The target was a SnoaL-like domain-containing protein from a Gammaproteobacteria bacterium.

Target sequence: MSKNIRQLAERFYELVNSGGELSEVLSDDFIFGIMPGFPYGGDQNGLPASLEFFDKLGNHFDFWEANPQKYIEVDGENIIVQALYRTKATKSGQDVEVETIHLWTAKDGKLNTYKHYCDTALLCSALGHSVPH

Starting binder: GEEEILAKLDRWPQLDPETIQEALDYYRERVRRSGSPEIERLYSVAVRNYEAGNYLFAAIQLRRLAEQ

In silico complex, binder last:
């Protein structure tokens, strides 16, 4: 039984937060769209690039949690997730919690694209007040 | 050895708690002998991530430790 887009998104957050097999829910041509101004921002094409992005975040943050709060289904191919990022900046020890919106698309029974939006100023401030504008 | 452990930590697309535990056991002695605040910090953060079920970040911090 194939998962609908809500189930795919729910499973993604379970897998990413536990280090599970993301290819279970992500298409081969998946694009992990990280917004400009986010640390290491830009599109990450495929899972290896996406894992490299998290590896780079580990240079600055002790952990990274993406905690879904509300799922807003648009249709069978599009879902919006309201989420909270929770992390700790390594150098300052500062705890950071940031509201975020994740936009997912699905294609052929898998998640195909991801884009997110959040307050990048808060994150950059936690990294020593070097805020890209 | 270390090469096998690092290969497991870099294994895409999945990590599991047994892999993280094996790596924590392997690096424990290096951390104890190191005298390095950075190595001690990386190990401590990896342990906290493991205890929280965040195996991806546990693996990330353990790989950073190995690079020291």
């Amino acid at each position: 039984m194939s998962k609908n887009i809500r189930q795919l998104a729910e499973r993604f957050y379970e897998l990413v937060n536990s280090g599970g097999e993301l290819s279970e829910v992500l298409s081969d041509d998946f694009i992990f769209g990280i917004m400009p101004g986010f640390p290491y921002g830009g599109d990450q094409n495929g899972l290896p690039a996406s894992l490299e992005f998290f590896d780079k975040l580990g240079n600055h943050f002790d952990f990274w949690e993406a905690n879904p709060q509300k799922y807003i289904e648009v249709d069978g191919e599009n879902i919006i997730v309201q989420a909270l990022y929770r992390t700790k900046a390594t150098k300052s020890g500062q705890d950071v919690e940031v509201e975020t919106i994740h936009l997912w698309t699905a294609k052929d029974g898998k998640l195909n694209t991801y884009k997110h939006y959040c307050d990048t100023a808060l994150l950059c401030s936690a990294l020593g007040h070097s805020v890209p504008h | 050895g270390e090469e096998e452990i690092l290969a497991k930590l870099d294994r895409w697309p999945q990590l599991d708690p047994e892999t993280i535990q094996e790596a924590l056991d392997y690096y424990r002695e290096r951390v104890r002998r190191s005298g390095s605040p950075e190595i001690e910090r990386l190990y401590s953060v990896a342990v906290r991530n493991y205890e929280a079920g965040n195996y991806l970040f546990a693996a990330i911090q353990l790989r950073r430790l190995a690079e020291q």

All structures and binding effects described here were computed by a model, and none was measured in an experiment.

The first mutant, R41L in the binder's third helix, ranked lower than the starting design. Arg41 had formed a salt bridge with target Asp62, whereas leucine only grazed target Thr90. Losing the charge pair was the likely cost, and arginine stayed.

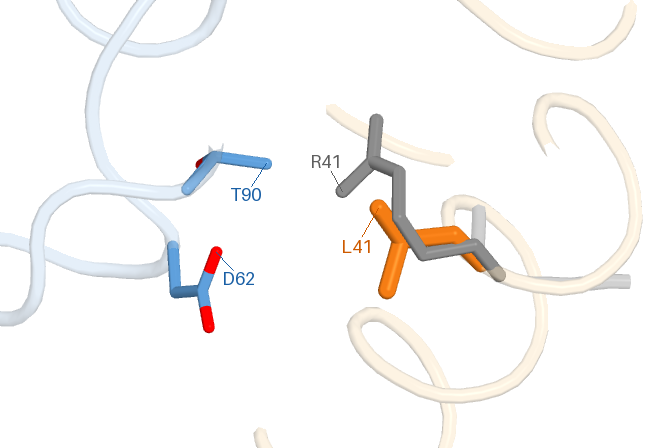
R41L beside target Asp62 and Thr90, with the old side chain in gray, the new one in orange and target residues in blue. Throughout, dashed lines are the polar contacts of just the one model drawn; the text goes by what most predictions agree on, which may be fewer bonds.

P13D, in a binder loop, left predicted affinity about level and was not kept. Both residues rested against target Glu21 and shared a backbone-to-backbone hydrogen bond with it, an interaction that apparently did not depend on proline.

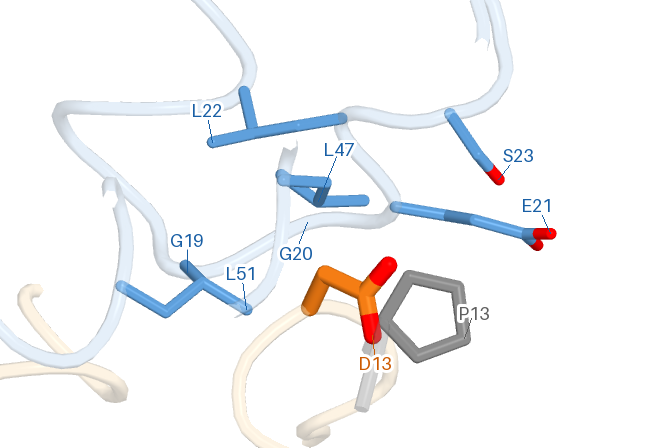
P13D near target Gly20, Glu21 and Leu22.

L15K+F57M was predicted to bind far worse. In the parent sequence, loop residue Leu15 brushed target Ser18 and Gly19, while Phe57 in the fourth helix lay against target Asp62, Phe63 and Trp64. The mutant could not be placed reliably, and this pair alone could not show which edit was responsible.

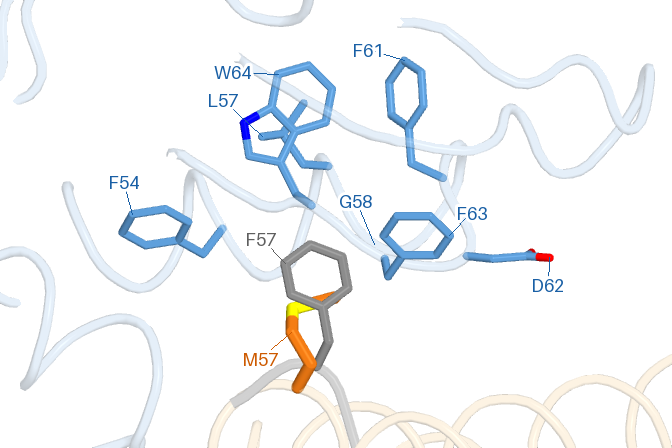
F57M with target Asp62, Phe63 and Trp64.

F57I by itself ranked far lower, again without a dependable binding position. A shorter, branched side chain probably could not replace the broad ring against target Asp62, Phe63 and Trp64.

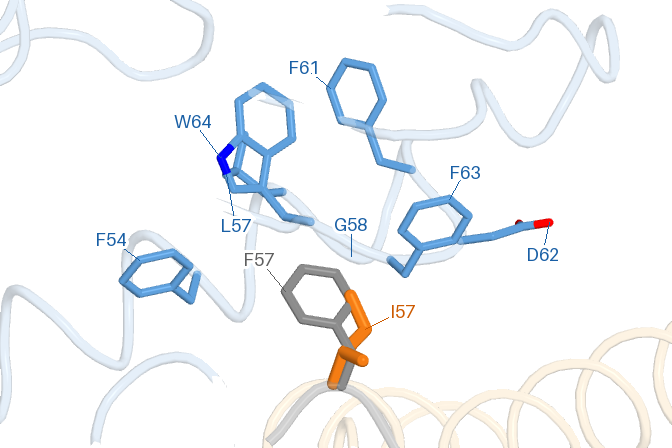
F57I laid onto the earlier design's pose, near target Asp62, Phe63 and Trp64.

With W12Y+F57L, predicted affinity fell sharply. Binder loop residue Trp12 had leaned on target Leu51, but the mutant's placement was too uncertain to read new contacts. Removal of the Phe57 ring was the natural suspect, although the two edits were not separated here.

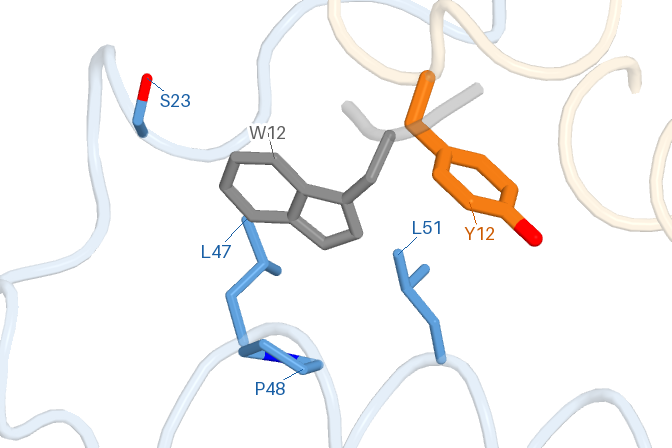
W12Y near target Leu47, Pro48 and Leu51.

W12Y+P13I outperformed the parent sequence in silico, and both edits were carried forward. Tyr12 kept the contact with target Leu51, settled against target Pro48 and hydrogen-bonded to its backbone. Ile13 gave up the backbone bond to target Glu21, while binder Arg11 gained a salt bridge to target Asp55. The loop may have found a better fit overall, but neither edit could be credited alone.

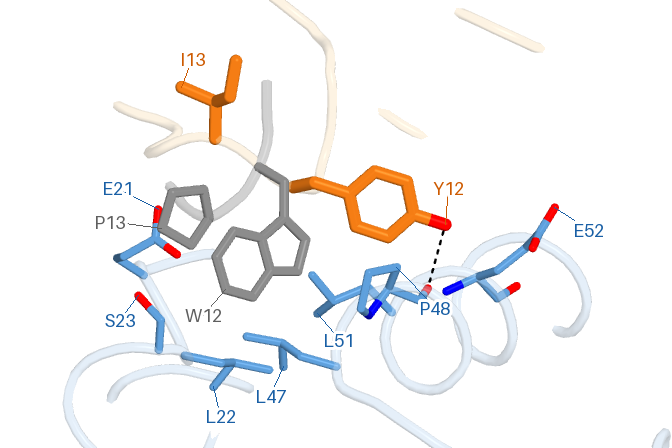
W12Y+P13I with target Glu21, Pro48 and Leu51.

L56F, in the fourth helix, was less likely to bind, by the model. Leu56 had sat against target Phe54, whereas the larger ring met target Val16 and Gly19 instead, and binder Arg11 lost its bridge to target Asp55. Leucine, which was retained, seemed the better match for that hydrophobic spot.

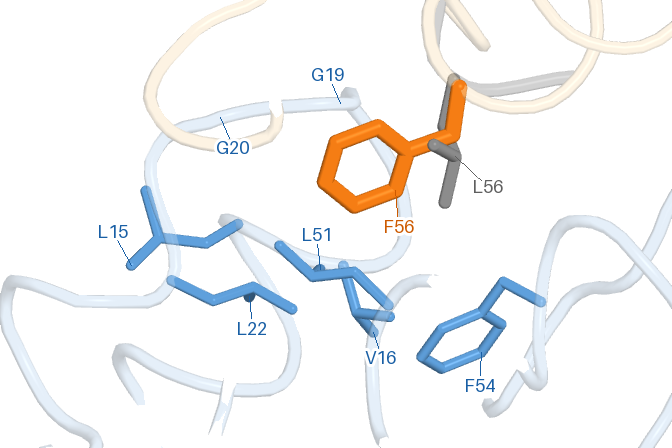
L56F among target Val16, Gly19 and Phe54.

The loop edits R11H+G53N made no real difference to the ranking and were dropped. His11 had no stable partner in place of arginine's salt bridge to target Asp55, and binder position 53 only skimmed target Asn17 and Ser18 either way. This suggested that the Arg11 bridge was dispensable.

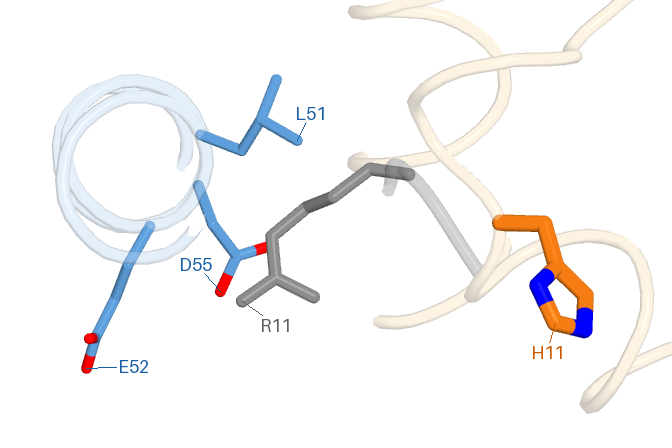
R11H near target Leu51, Glu52 and Asp55.

Predicted affinity rose greatly with Q61K, in the fourth helix, and the edit joined the parent sequence. Lysine preserved glutamine's hydrogen bonds to the backbone of target Gly58 and Phe61 and added contact with target Asp62. Binder Phe57 also reached target Gly58, although the Arg11 bridge disappeared. A positive amine plausibly suited these backbone carbonyls and the neighbouring acid better than a neutral amide did.

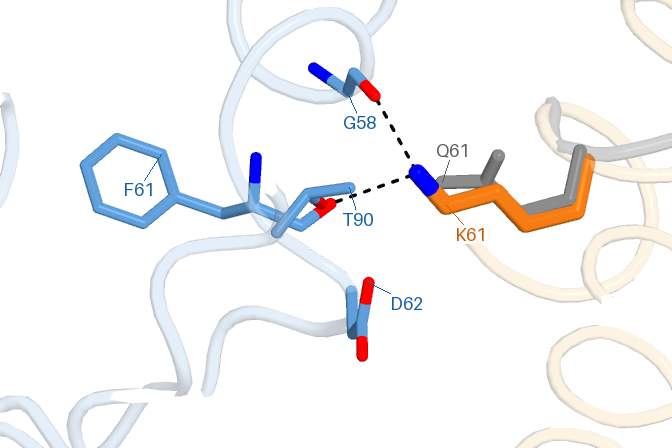
Q61K with target Gly58, Phe61 and Asp62.

F57M, now on its own, underperformed badly in silico. Methionine touched the same target residues as phenylalanine, and binder Lys61 even gained a salt bridge to target Asp62. However, binder Leu56 left target Phe54, and binder Ile60 shifted from target Asp55 to Gly58. The rigid ring may have seated the whole helix in a way that a flexible chain could not.

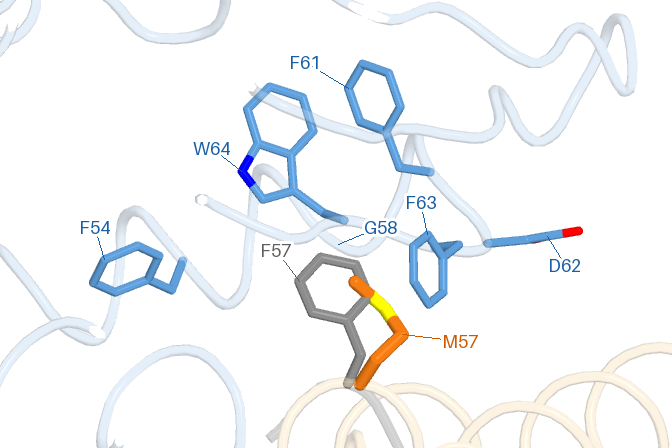
F57M beside target Gly58, Asp62, Phe63 and Trp64.

V45Q, in the third helix, ranked lower. Glutamine kept valine's contact with target Asp62 and added a hydrogen bond to it, but binder Arg41 lost its salt bridge to that same residue. The new amide probably displaced a more valuable partner.

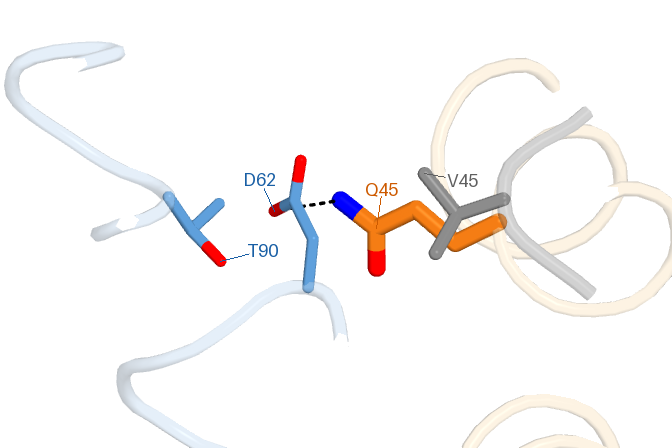
V45Q near target Asp62 and Thr90.

By the model, K61R was far less likely to bind. Lysine had bonded to the backbone of target Gly58 and Phe61, while the arginine mutant gave no trustworthy arrangement of the complex. Since the charge was unchanged, the bulkier, flat end of arginine may have been a poor fit.

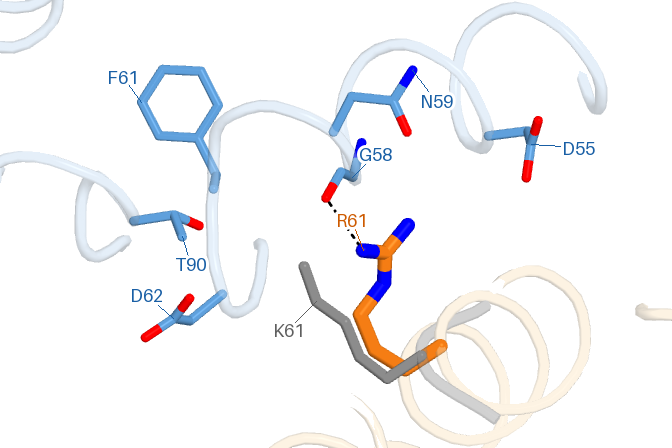
K61R with target Gly58, Phe61 and Asp62.

L56E was predicted to bind worse. Leucine's packing against target Phe54 gave way to glancing contacts with target Val16, Gly19 and Phe54, though binder Ile60 picked up target Gly58. A carboxylate presumably suited this nonpolar patch poorly, and as with L56F, the hold on Phe54 loosened.

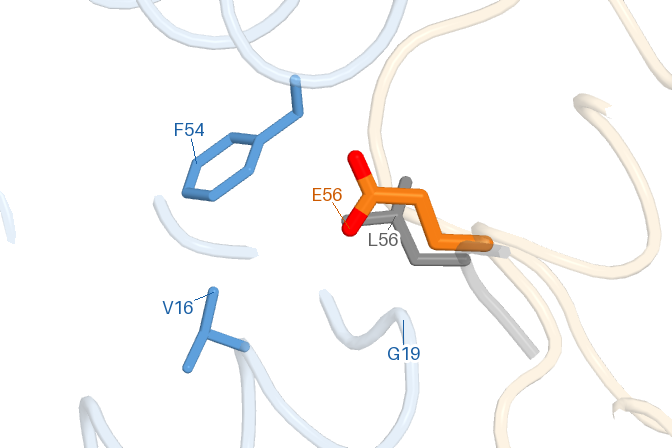
L56E among target Val16, Gly19 and Phe54.

The loop mutant L15H ranked higher and became the parent sequence. Leu15 had by then been touching target Gly19 and sharing a backbone hydrogen bond with it, yet histidine hardly reached it. Elsewhere, binder Arg11 regained its bridge to target Asp55, and binder Tyr12 traded target Leu51 for Glu52. Histidine's own contacts did not explain the gain, which may have come from a shift of the loop.

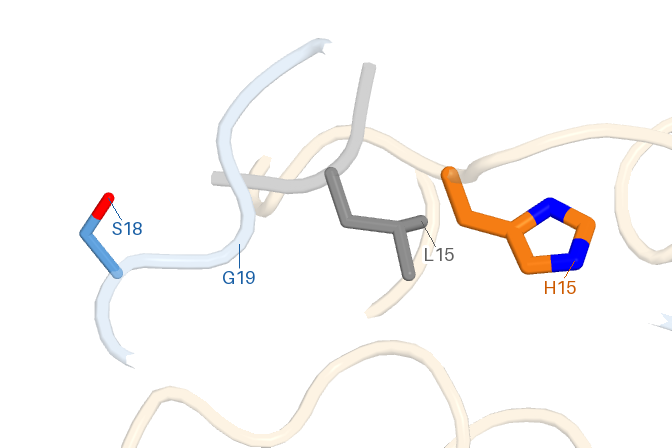
L15H beside target Ser18 and Gly19.

Y12E performed about the same in silico, so tyrosine stayed. It had rested on target Pro48 and Glu52, whereas glutamate kept Pro48 but put a negative charge close to Glu52. Binder Arg11 also came into contact with Glu52, perhaps offsetting the repulsion.

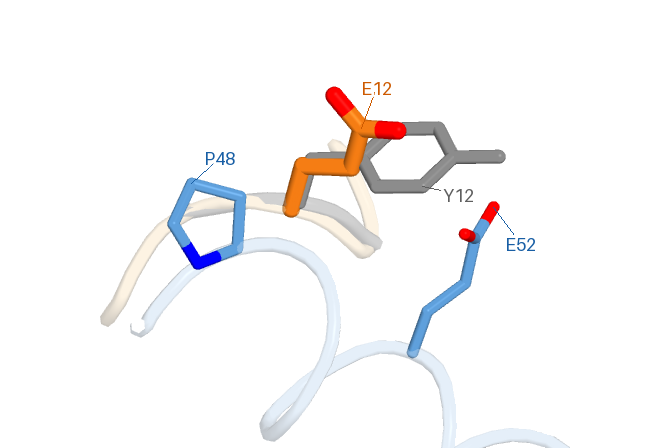
Y12E with target Pro48 and Glu52.

Predicted affinity dropped steeply for F57Q+K61Y. The original residues had together gripped the target stretch from Gly58 to Trp64, and without them the model found no convincing placement. Both positions had been sensitive to single edits, so either change could have contributed.

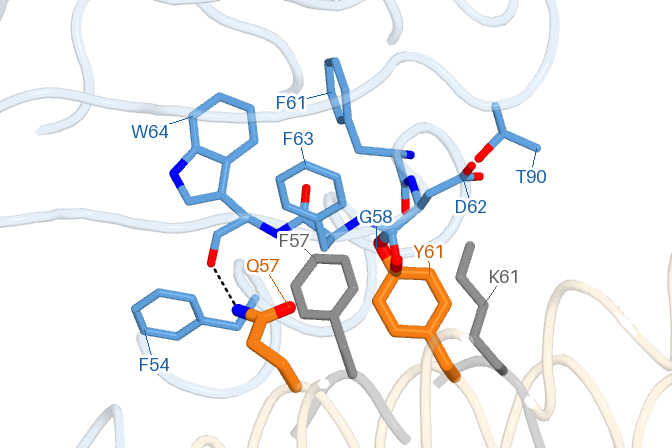
F57Q+K61Y near target Gly58, Phe61, Asp62 and Trp64.

Q14K+I60S ranked far lower. Loop residue Gln14 had hydrogen-bonded to the backbone of target Gly20 and Leu22, while lysine merely brushed target Glu21. In the fourth helix, Ser60 replaced isoleucine's packing against target Asp55 and Gly58 with a hydrogen bond to Asp55, and binder Arg64 lost its bond to that residue's backbone. With both regions disturbed, the loss could not be assigned to one edit.

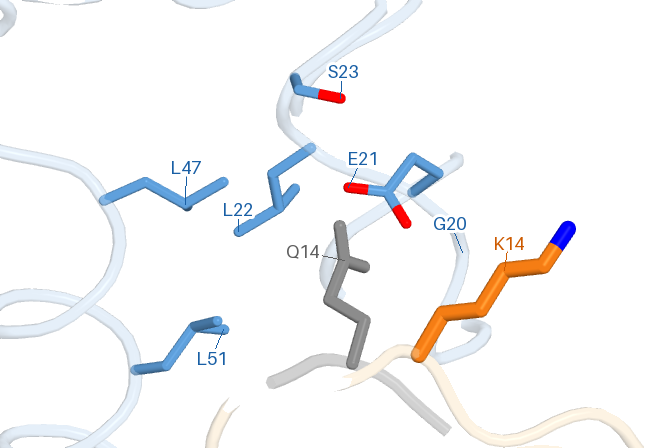
Q14K with target Gly20, Glu21 and Leu22.

F57Y was predicted to bind about as well as the parent sequence and was not adopted. Tyrosine kept all of phenylalanine's contacts and added target Phe61. Binder Tyr55 gained a backbone hydrogen bond with target Ser18, while binder Gln14 lost its bonds to target Gly20 and Leu22. Set beside the other substitutions at position 57, this pointed to the aromatic ring as the important feature.

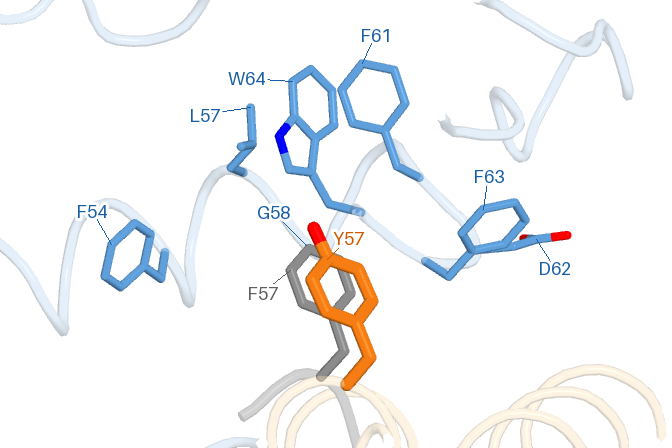
F57Y beside target Phe61, Asp62, Phe63 and Trp64.

I60M underperformed in silico and was discarded. Methionine met target Asp55 and Gly58 just as isoleucine had, so the local contacts offered no explanation. The binder loop did rearrange, with Gln14 losing its hydrogen bonds to the target backbone and His15 gaining one to target Gly19. The branched shape of isoleucine may have positioned the binder better.

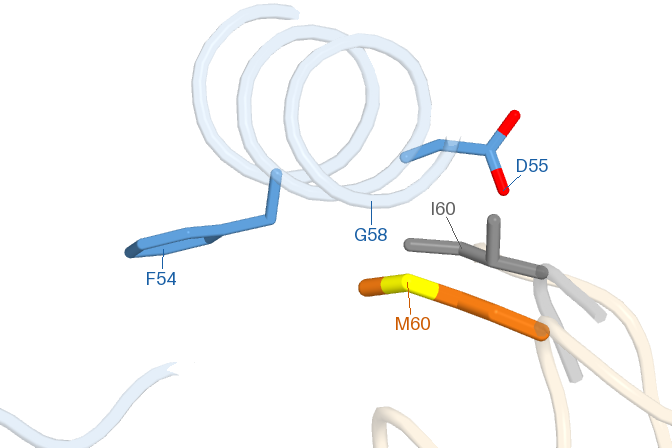
I60M near target Phe54, Asp55 and Gly58.

The best design overall carried W12Y+P13I+L15H+Q61K. It ranked far higher than the start, and its interface was predicted with confidence.

Final binder: GEEEILAKLDRYIQHDPETIQEALDYYRERVRRSGSPEIERLYSVAVRNYEAGNYLFAAIKLRRLAEQ

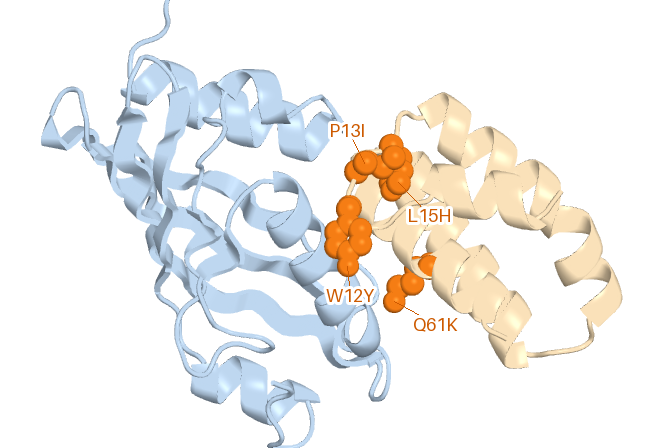
The whole final complex, with the target in pale blue, the binder in pale orange and side chains that differ from the start as orange spheres.

For this target, the predictions favored a binder whose fourth helix lay along target Phe54 to Trp64. That helix did best with an aromatic ring at 57, either phenylalanine or tyrosine, and lysine at 61 to reach the backbone of target Gly58 and Phe61. Leucine at 56 against target Phe54 and isoleucine at 60 beat the alternatives tried. From the third helix, Arg41 paired with target Asp62, with the small, nonpolar Val45 beside it. Binder Asn49, Tyr55, Arg63 and Arg64 also made contacts, both arginines bridging to target Asp55, but were never varied.

The binder loop was more forgiving. The predictions favored Tyr12 and Ile13 as a pair, along with His15, and tolerated glutamate at 12. Gln14 bonded to the target backbone, though its contribution was never isolated. They argued against non-aromatic residues at 57, arginine at 61, a larger ring or an acid at 56, methionine at 60, and edits that broke the pairing of binder Arg41 with target Asp62.